Scientist: How can a nanobody grip a site that mixes a strand's backbone, small hydrophobic side chains and charged helix residues? The target is CopZ, a bacterial copper resistance protein.

Target: MSTTQKTLHVKGMSCGNCAKHVEKAVGALEGVETVAVVLDKEQVTVAFRDDATTLDAISKAIVDADYEVVGEIEG

Starting nanobody: DVQLVESGGGLVQPGGSLRLSCAASGFTFSTYDMGWFRQAPGKEREFIGAISPSGRLLFYAVSEWGRFTISRDNSKNTLYLQMNSLRPEDTAVYYCAALDDGPPDYEYAYDYWGQGTLVTVSS

Predicted starting complex, target first:
Amino acid sequence: MSTTQKTLHVKGMSCGNCAKHVEKAVGALEGVETVAVVLDKEQVTVAFRDDATTLDAISKAIVDADYEVVGEIEG
Amino acid sequence: DVQLVESGGGLVQPGGSLRLSCAASGFTFSTYDMGWFRQAPGKEREFIGAISPSGRLLFYAVSEWGRFTISRDNSKNTLYLQMNSLRPEDTAVYYCAALDDGPPDYEYAYDYWGQGTLVTVSS
Repeated sequence: MSTTQKTLHVKGMSCGNCAKHVEKAVGALEGVETVAVVLDKEQVTVAFRDDATTLDAISKAIVDADYEVVGEIEG
Repeated sequence: DVQLVESGGGLVQPGGSLRLSCAASGFTFSTYDMGWFRQAPGKEREFIGAISPSGRLLFYAVSEWGRFTISRDNSKNTLYLQMNSLRPEDTAVYYCAALDDGPPDYEYAYDYWGQGTLVTVSS
């Protein structure tokens, strides 16, 4: 079983309810196991199964919820 | 007769780790967002983080990202806070709280509160 963790820079999450909307949108995707948001860092960290979803699908879900994905933050 | 009972607090040296537990009863734990807050002496209560009913969605305050991890076990009606790399500034009474609906970082939105467990970080 392969779980991948990636962090995305996401703009527009200025409040708890805004971040909650992003979390719900990403969490609805099959294969996403956890979604963690750090409010003031504009960061969304997702743990997902590589065989069930992709980072592109996760990014699209965030954009479809009306937030901007700037890109991946690499460690 | 809703109850949230925190445990696991105590004295720990800087750099140490502690795991807090919050045992819940009297409500349907698995349907609530759960949050952790803390209050240091002379300061206002501050938000640490929250976790969704399923345990899959997590929300953290910026100051504690990377050191603290929230989890829950719905089969045991228990909320957890794993604290690593503790500093003297983490000394506070730690509270768990239950949220039916609302912003997870707003303490007055929370419906139920525990009485707190004291964590002291001192050499």

Colleague: Every structure and outcome here is computed, with nothing measured in a lab. Numbering is sequential along each chain, not an antibody scheme. Mutated residues are the binder's, and those they touch are the target's. Each design builds on the running best, which changes only when the prediction improves.

Scientist: In CDR2, Leu57 touches Glu23, Lys24 and Val35, while Leu58 pairs backbones with Val35 and Val37. In CDR3, Gly102 grazes Asn17 and Lys20. Is binding gained or reduced with leucine 57 to lysine, leucine 58 to glutamine and glycine 102 to leucine?

Colleague: Reduced, in the prediction. No reliable pose emerges, perhaps because polar side chains replace hydrophobic packing.

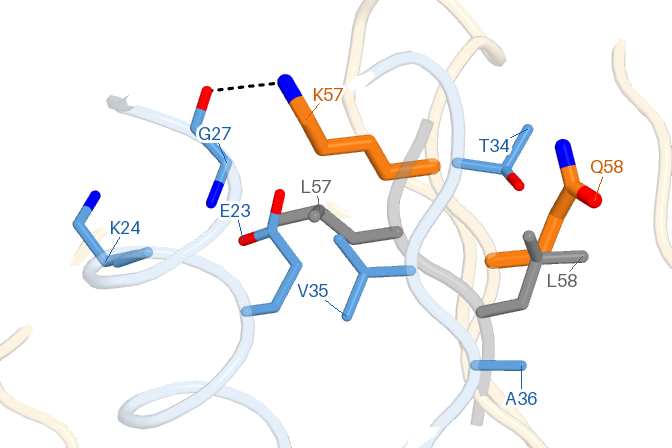
Leucine 57 to lysine and leucine 58 to glutamine near target Glu23 and Val35, with old side chains gray, new ones orange and target residues blue. Throughout, dashed lines are the polar contacts of just the one model drawn; some don't hold up in repeat predictions, and the text doesn't count them.

Scientist: Do proline 103 to asparagine, proline 104 to leucine and alanine 109 to aspartate make a gain-of-binding variant? Pro103 grazes Asn17, Pro104 touches Gly16, and Ala109 has no lasting partner.

Colleague: Yes, predicted binding improves, making this the running best. Asn103's backbone hydrogen-bonds to Asn17, and binder Ala61 pairs with target Asp40. Removing the prolines may let the CDR3 loop adjust.

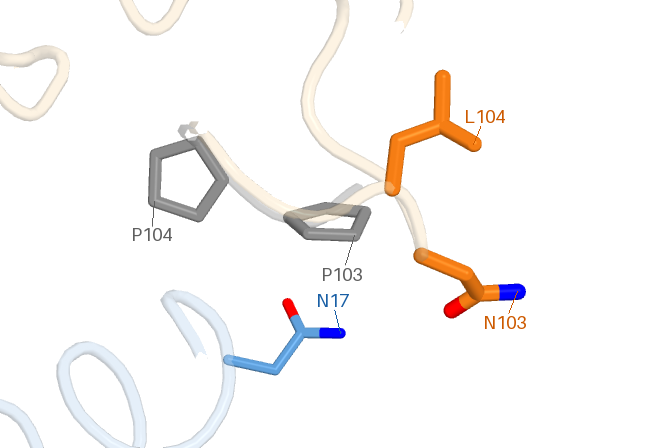
Proline 103 to asparagine and proline 104 to leucine near target Asn17, with the old binder laid onto the new pose.

Scientist: Leu57 now touches Ala19, Lys20, Glu23 and Val35, and Leu58 rests on Ala36. Predict target engagement with leucine 57 to isoleucine and leucine 58 to phenylalanine.

Colleague: Probably weaker. Phe58 adds Thr34, but Ile57 loses Ala19 and Lys20, suggesting a poorer fit against the helix.

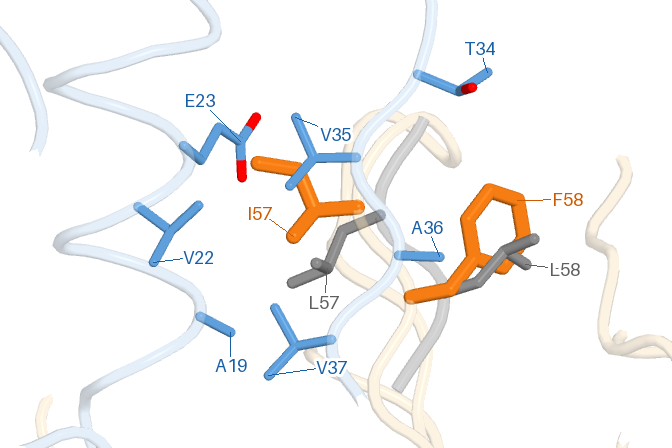
Leucine 57 to isoleucine and leucine 58 to phenylalanine near target Ala19 and Thr34.

Scientist: Asp33, in CDR1, salt-bridges Lys20, and Phe59, in CDR2, covers Cys15, Gly16, Ala19, Val37 and Leu39. Is binding gained or reduced with aspartate 33 to histidine and phenylalanine 59 to leucine?

Colleague: Predicted binding falls. The bridge disappears and the smaller Leu59 reaches only Val37 and Leu39. Either loss could matter.

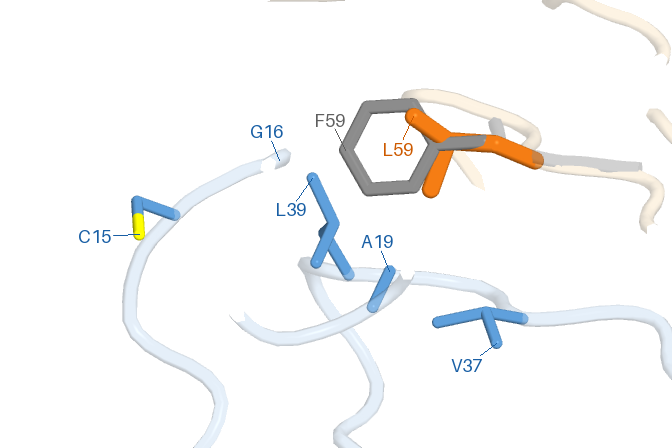
Phenylalanine 59 to leucine near target Val37 and Leu39.

Scientist: In CDR2, Arg56 salt-bridges Glu23 and hydrogen-bonds to Gly27's backbone, while Leu57 lies against the target's helix. Do arginine 56 to phenylalanine and leucine 57 to lysine count as a gain?

Colleague: No, a large loss is predicted, with no dependable pose. Phe56 cannot form the bridge, and Lys57 may be repelled by target Lys20.

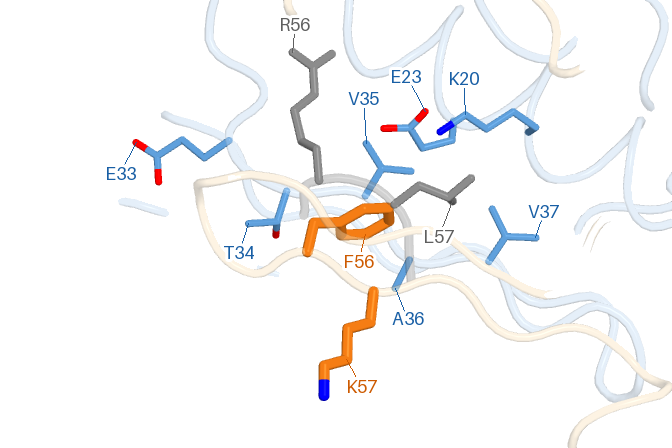
Arginine 56 to phenylalanine and leucine 57 to lysine near target Lys20 and Glu23.

Scientist: Predict engagement when leucines 57 and 58, against the target's helix and strand respectively, both become isoleucine.

Colleague: Probably weaker, with placement uncertain. Hydrophobicity hardly changes, so side-chain shape seems to matter.

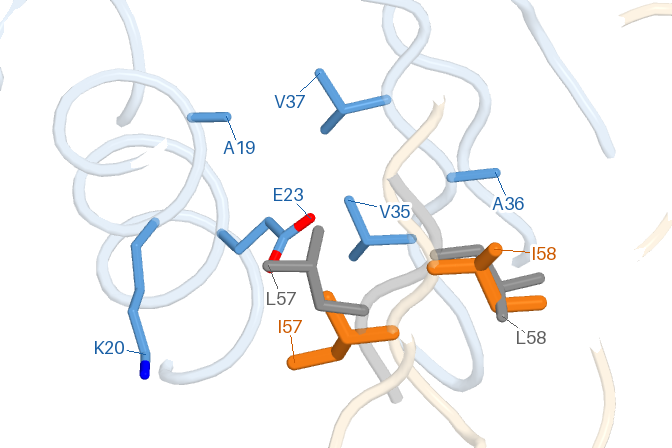
Leucines 57 and 58 to isoleucine near target Ala19 and Ala36.

Scientist: Is binding gained or reduced with arginine 56 to glycine and leucine 58 to tyrosine, replacing partners of Glu23 and Ala36?

Colleague: Reduced, as modelled, without a settled pose. Glycine cannot form the salt bridge and may loosen CDR2.

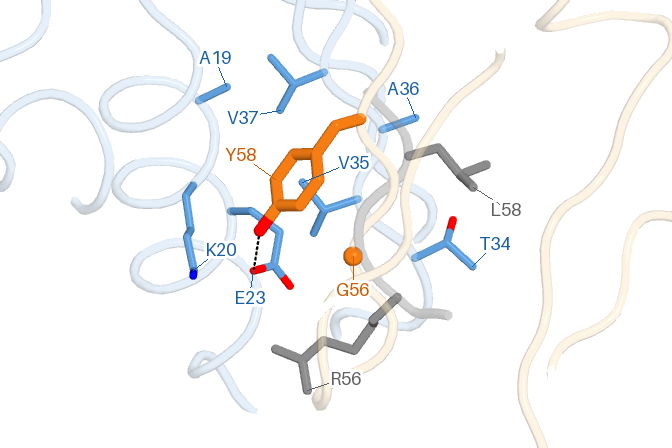
Arginine 56 to glycine and leucine 58 to tyrosine near target Glu23 and Ala36.

Scientist: Leu57 and Phe59 both touch Ala19. Should leucine 57 to glutamine with phenylalanine 59 to glutamate be considered a gain?

Colleague: No, predicted binding drops sharply and no clear pose remains. Burying glutamate against hydrophobic residues is probably costly.

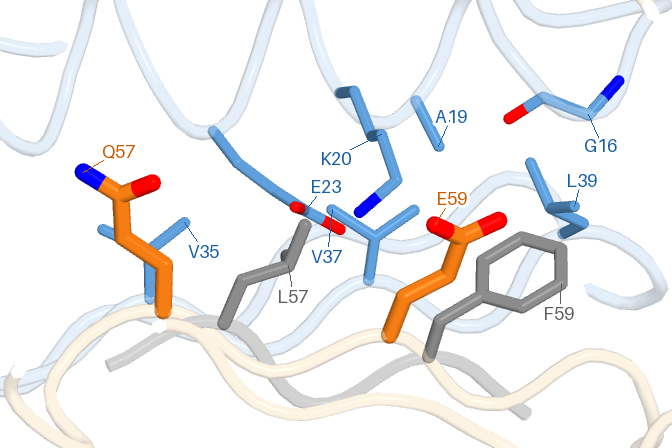
Leucine 57 to glutamine and phenylalanine 59 to glutamate near target Ala19 and Val37.

Scientist: Phe59 spans helix and strand, Leu104 grazes Asn17 and Lys20, and Tyr106 touches Lys20. Predict engagement with phenylalanine 59 to methionine, leucine 104 to valine and tyrosine 106 to methionine.

Colleague: Probably weaker. The pose is too uncertain for contacts to explain why.

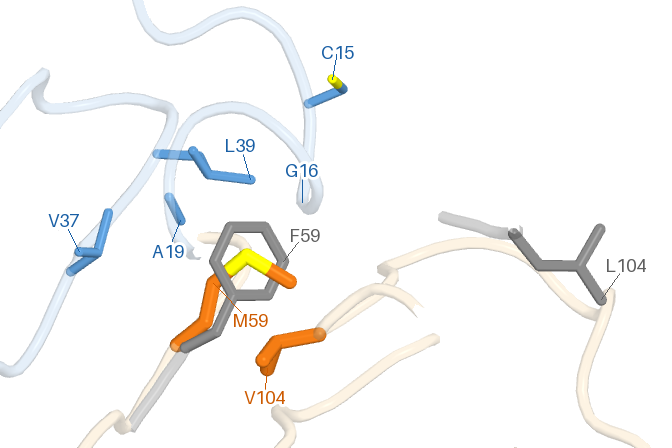
Phenylalanine 59 to methionine and leucine 104 to valine near target Gly16 and Leu39.

Scientist: Is binding gained or reduced with arginine 56 to threonine and phenylalanine 59 to methionine, replacing Glu23's partner and the ring over Ala19?

Colleague: A reduction is predicted. Thr56 keeps only backbone pairing with Val35, and Met59 reaches just Gly16 and Leu39. Both losses plausibly contribute.

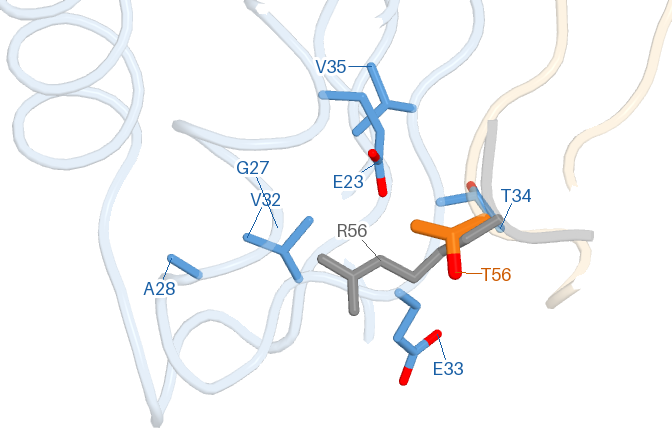
Arginine 56 to threonine near target Glu23 and Val35.

Scientist: Arg56 bridges to Glu23, while Gly102 brushes Lys20. Are arginine 56 to serine and glycine 102 to glutamine a gain?

Colleague: No, predicted binding is about unchanged, so the running best stays. Ser56 hydrogen-bonds to Glu23 and Gln102's backbone to Lys20, possibly offsetting the lost bridge.

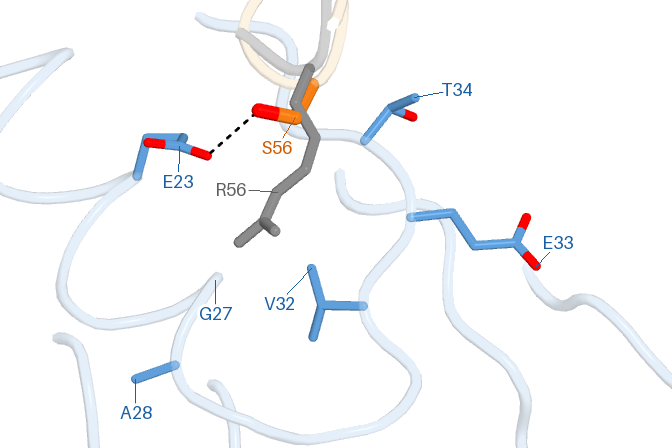
Arginine 56 to serine near target Glu23 and Gly27.

Scientist: Leu58 touches Ala36, and Phe59 reaches from Cys15 to Leu39. Predict engagement with leucine 58 and phenylalanine 59 both to tryptophan.

Colleague: Probably weaker. Trp58 adds Thr34, while Trp59 trades Cys15 and Leu39 for Lys20 and Glu23, suggesting an oversized ring.

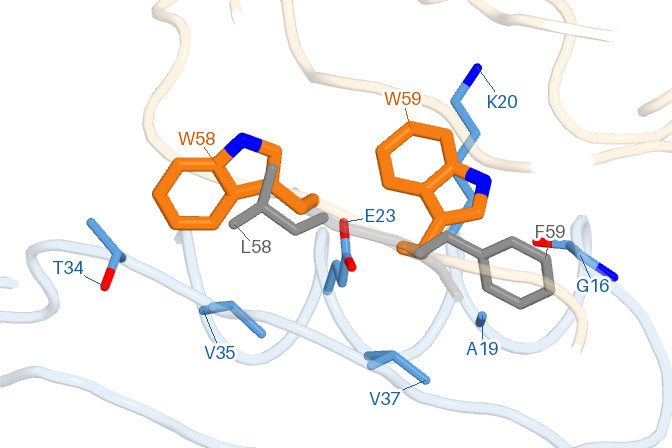
Leucine 58 and phenylalanine 59 to tryptophan near target Lys20 and Thr34.

Scientist: Is binding gained or reduced with arginine 56 to serine and leucine 57 to valine, where both old residues touch Glu23?

Colleague: Greatly reduced, in the prediction, with no trustworthy pose. Ser56 is tolerated alongside Gln102, so suspicion falls on the shorter Val57, though Gln102 is also absent here.

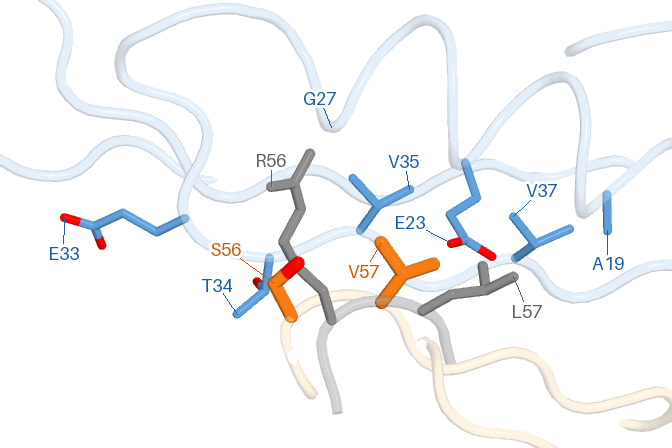
Arginine 56 to serine and leucine 57 to valine near target Ala19 and Glu23.

Scientist: Asp33 bridges to Lys20, and Tyr108, in CDR3, has no lasting contact. Are aspartate 33 to asparagine and tyrosine 108 to aspartate a gain?

Colleague: Yes, a large predicted gain, and the new running best. Neither new residue holds the target, but binder Asp101 takes over the bridge to Lys20, and binder Asn103 reaches Cys15 and Gly16. The benefit looks indirect, through CDR3.

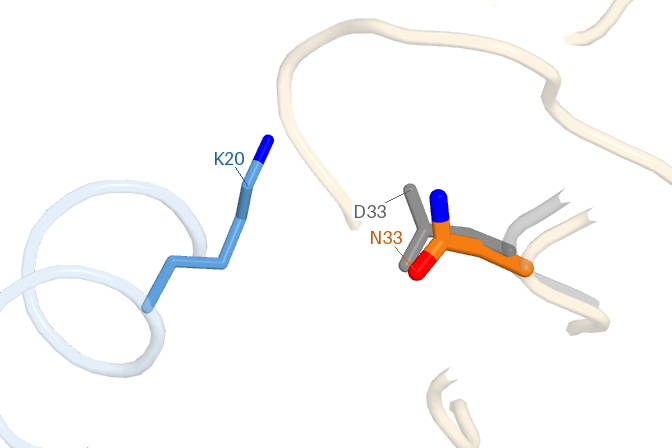
Aspartate 33 to asparagine near target Lys20.

Scientist: In CDR2, Ser52 lacks a steady partner, and Phe59 lies against Gly16. Predict engagement with serine 52 to glycine and phenylalanine 59 to tyrosine.

Colleague: Probably stronger, and both mutations carry forward. Tyr59 keeps the ring's packing and hydrogen-bonds to Gly16's backbone, a plausible cause, though Gly52 may contribute.

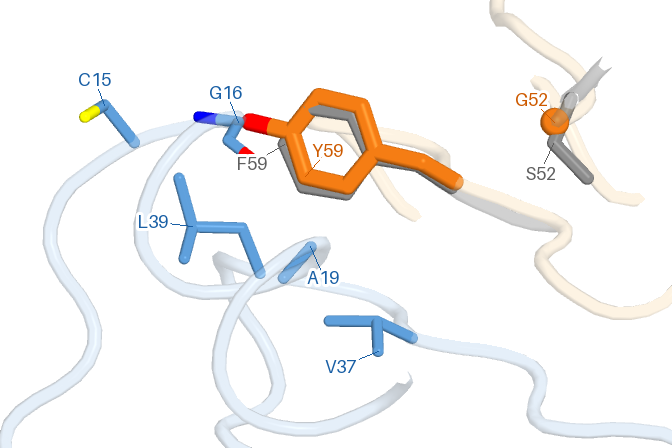
Serine 52 to glycine and phenylalanine 59 to tyrosine near target Gly16 and Leu39.

Scientist: Arg56 bridges to Glu23, and Asp105, in CDR3, bonds to Gly16's backbone. Is binding gained or reduced with arginine 56 to leucine and aspartate 105 to arginine?

Colleague: Predicted binding falls steeply. The pose shifts, Arg105 meets Leu39, and binder Tyr59 loses its hydrogen bond. Missing polar anchors may be responsible.

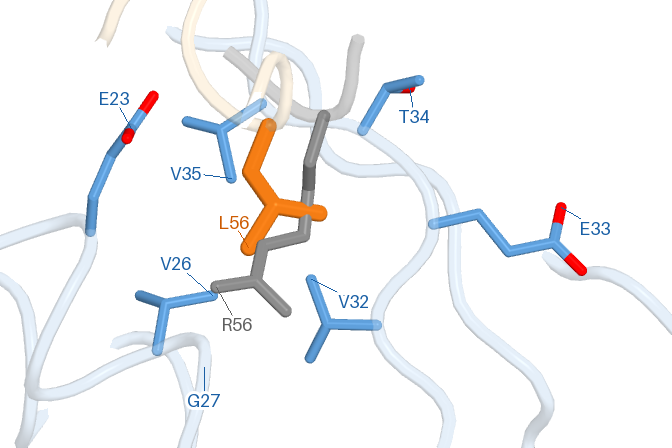
Arginine 56 to leucine near target Glu23 and Glu33.

Scientist: Leu57 lies on the helix, and Tyr59 bonds to Gly16. Are leucine 57 and tyrosine 59 to phenylalanine a gain?

Colleague: No, a large loss is predicted. Phe57 adds Val35 and Val37 but may crowd binder Arg56, which loses packing. Phe59 loses Cys15 and the Gly16 bond.

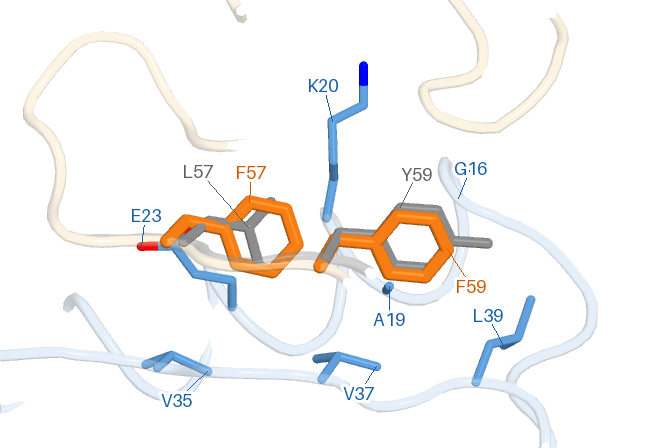
Leucine 57 and tyrosine 59 to phenylalanine near target Gly16 and Val35.

Scientist: Arg56, Leu58 and Gly102 contact Glu23, Ala36 and Lys20 respectively. Predict engagement with arginine 56 to tyrosine, leucine 58 to asparagine and glycine 102 to aspartate.

Colleague: Probably far weaker. Without a credible pose, the cause stays unclear.

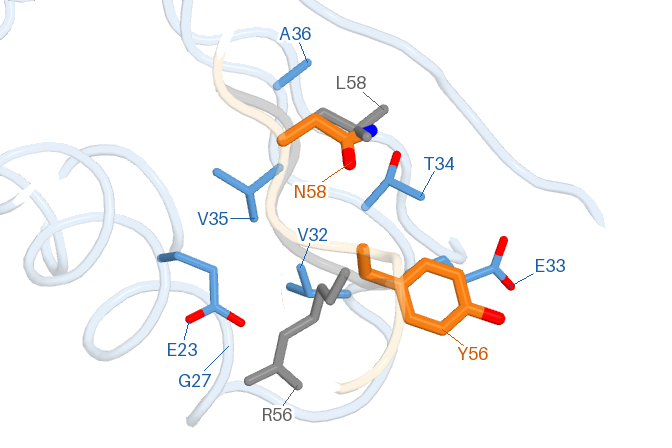
Arginine 56 to tyrosine and leucine 58 to asparagine, laid onto the earlier pose near target Glu23 and Ala36.

Scientist: Is binding gained or reduced with arginine 56 to leucine, leucine 57 to valine and leucine 58 to tryptophan, replacing partners of Glu23, Ala19 and Ala36?

Colleague: Greatly reduced, as modelled. Backbone pairing survives, but the pose shifts, the Glu23 bridge goes and binder Tyr59 leaves Cys15 and Gly16. Pairing alone seems insufficient.

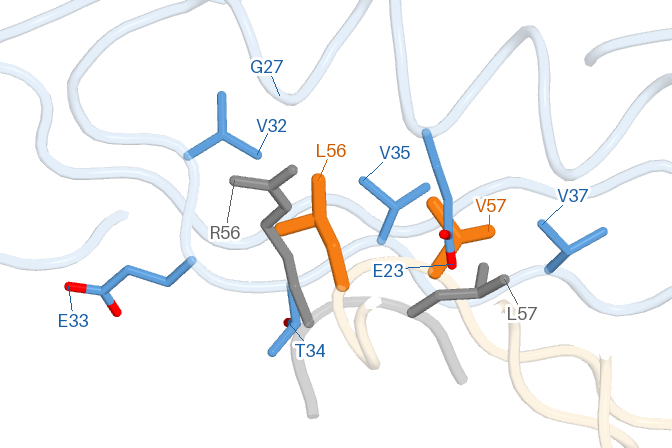
Arginine 56 to leucine and leucine 57 to valine near target Glu23 and Val35.

Scientist: Which design is best overall?

Colleague: The one carrying Asn33, Gly52, Tyr59, Asn103, Leu104, Asp108 and Asp109, predicted to bind far better than the start: DVQLVESGGGLVQPGGSLRLSCAASGFTFSTYNMGWFRQAPGKEREFIGAIGPSGRLLYYAVSEWGRFTISRDNSKNTLYLQMNSLRPEDTAVYYCAALDDGNLDYEDDYDYWGQGTLVTVSS

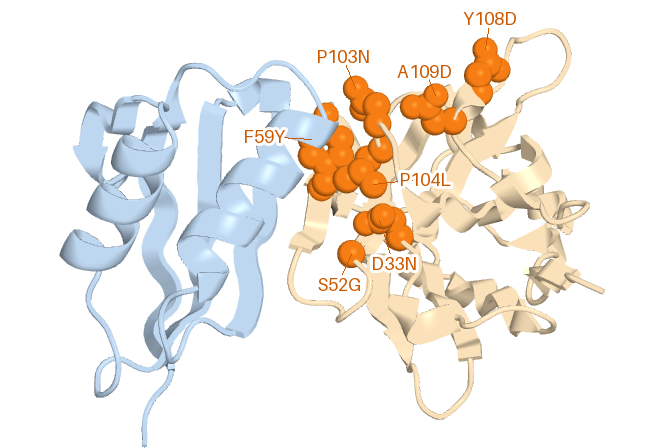
The final complex, with target pale blue, binder pale orange and changed side chains as orange spheres.

Scientist: What does this target want from a binder?

Colleague: The predictions favor backbone pairing from binder positions 56, 58, 60 and 61 along target Val35 to Asp40. They favor a side chain at 56 that bonds to target Glu23, leucines at 57 and 58, and tyrosine at 59 to combine packing with a hydrogen bond. In CDR3, they favor Asp101 against target Lys20, with positions 103 to 105 around target Gly16. They disfavor hydrophobic residues at 56, polar, beta-branched or aromatic replacements for those leucines, and a missing or oversized ring at 59, although these mutations always come in combination.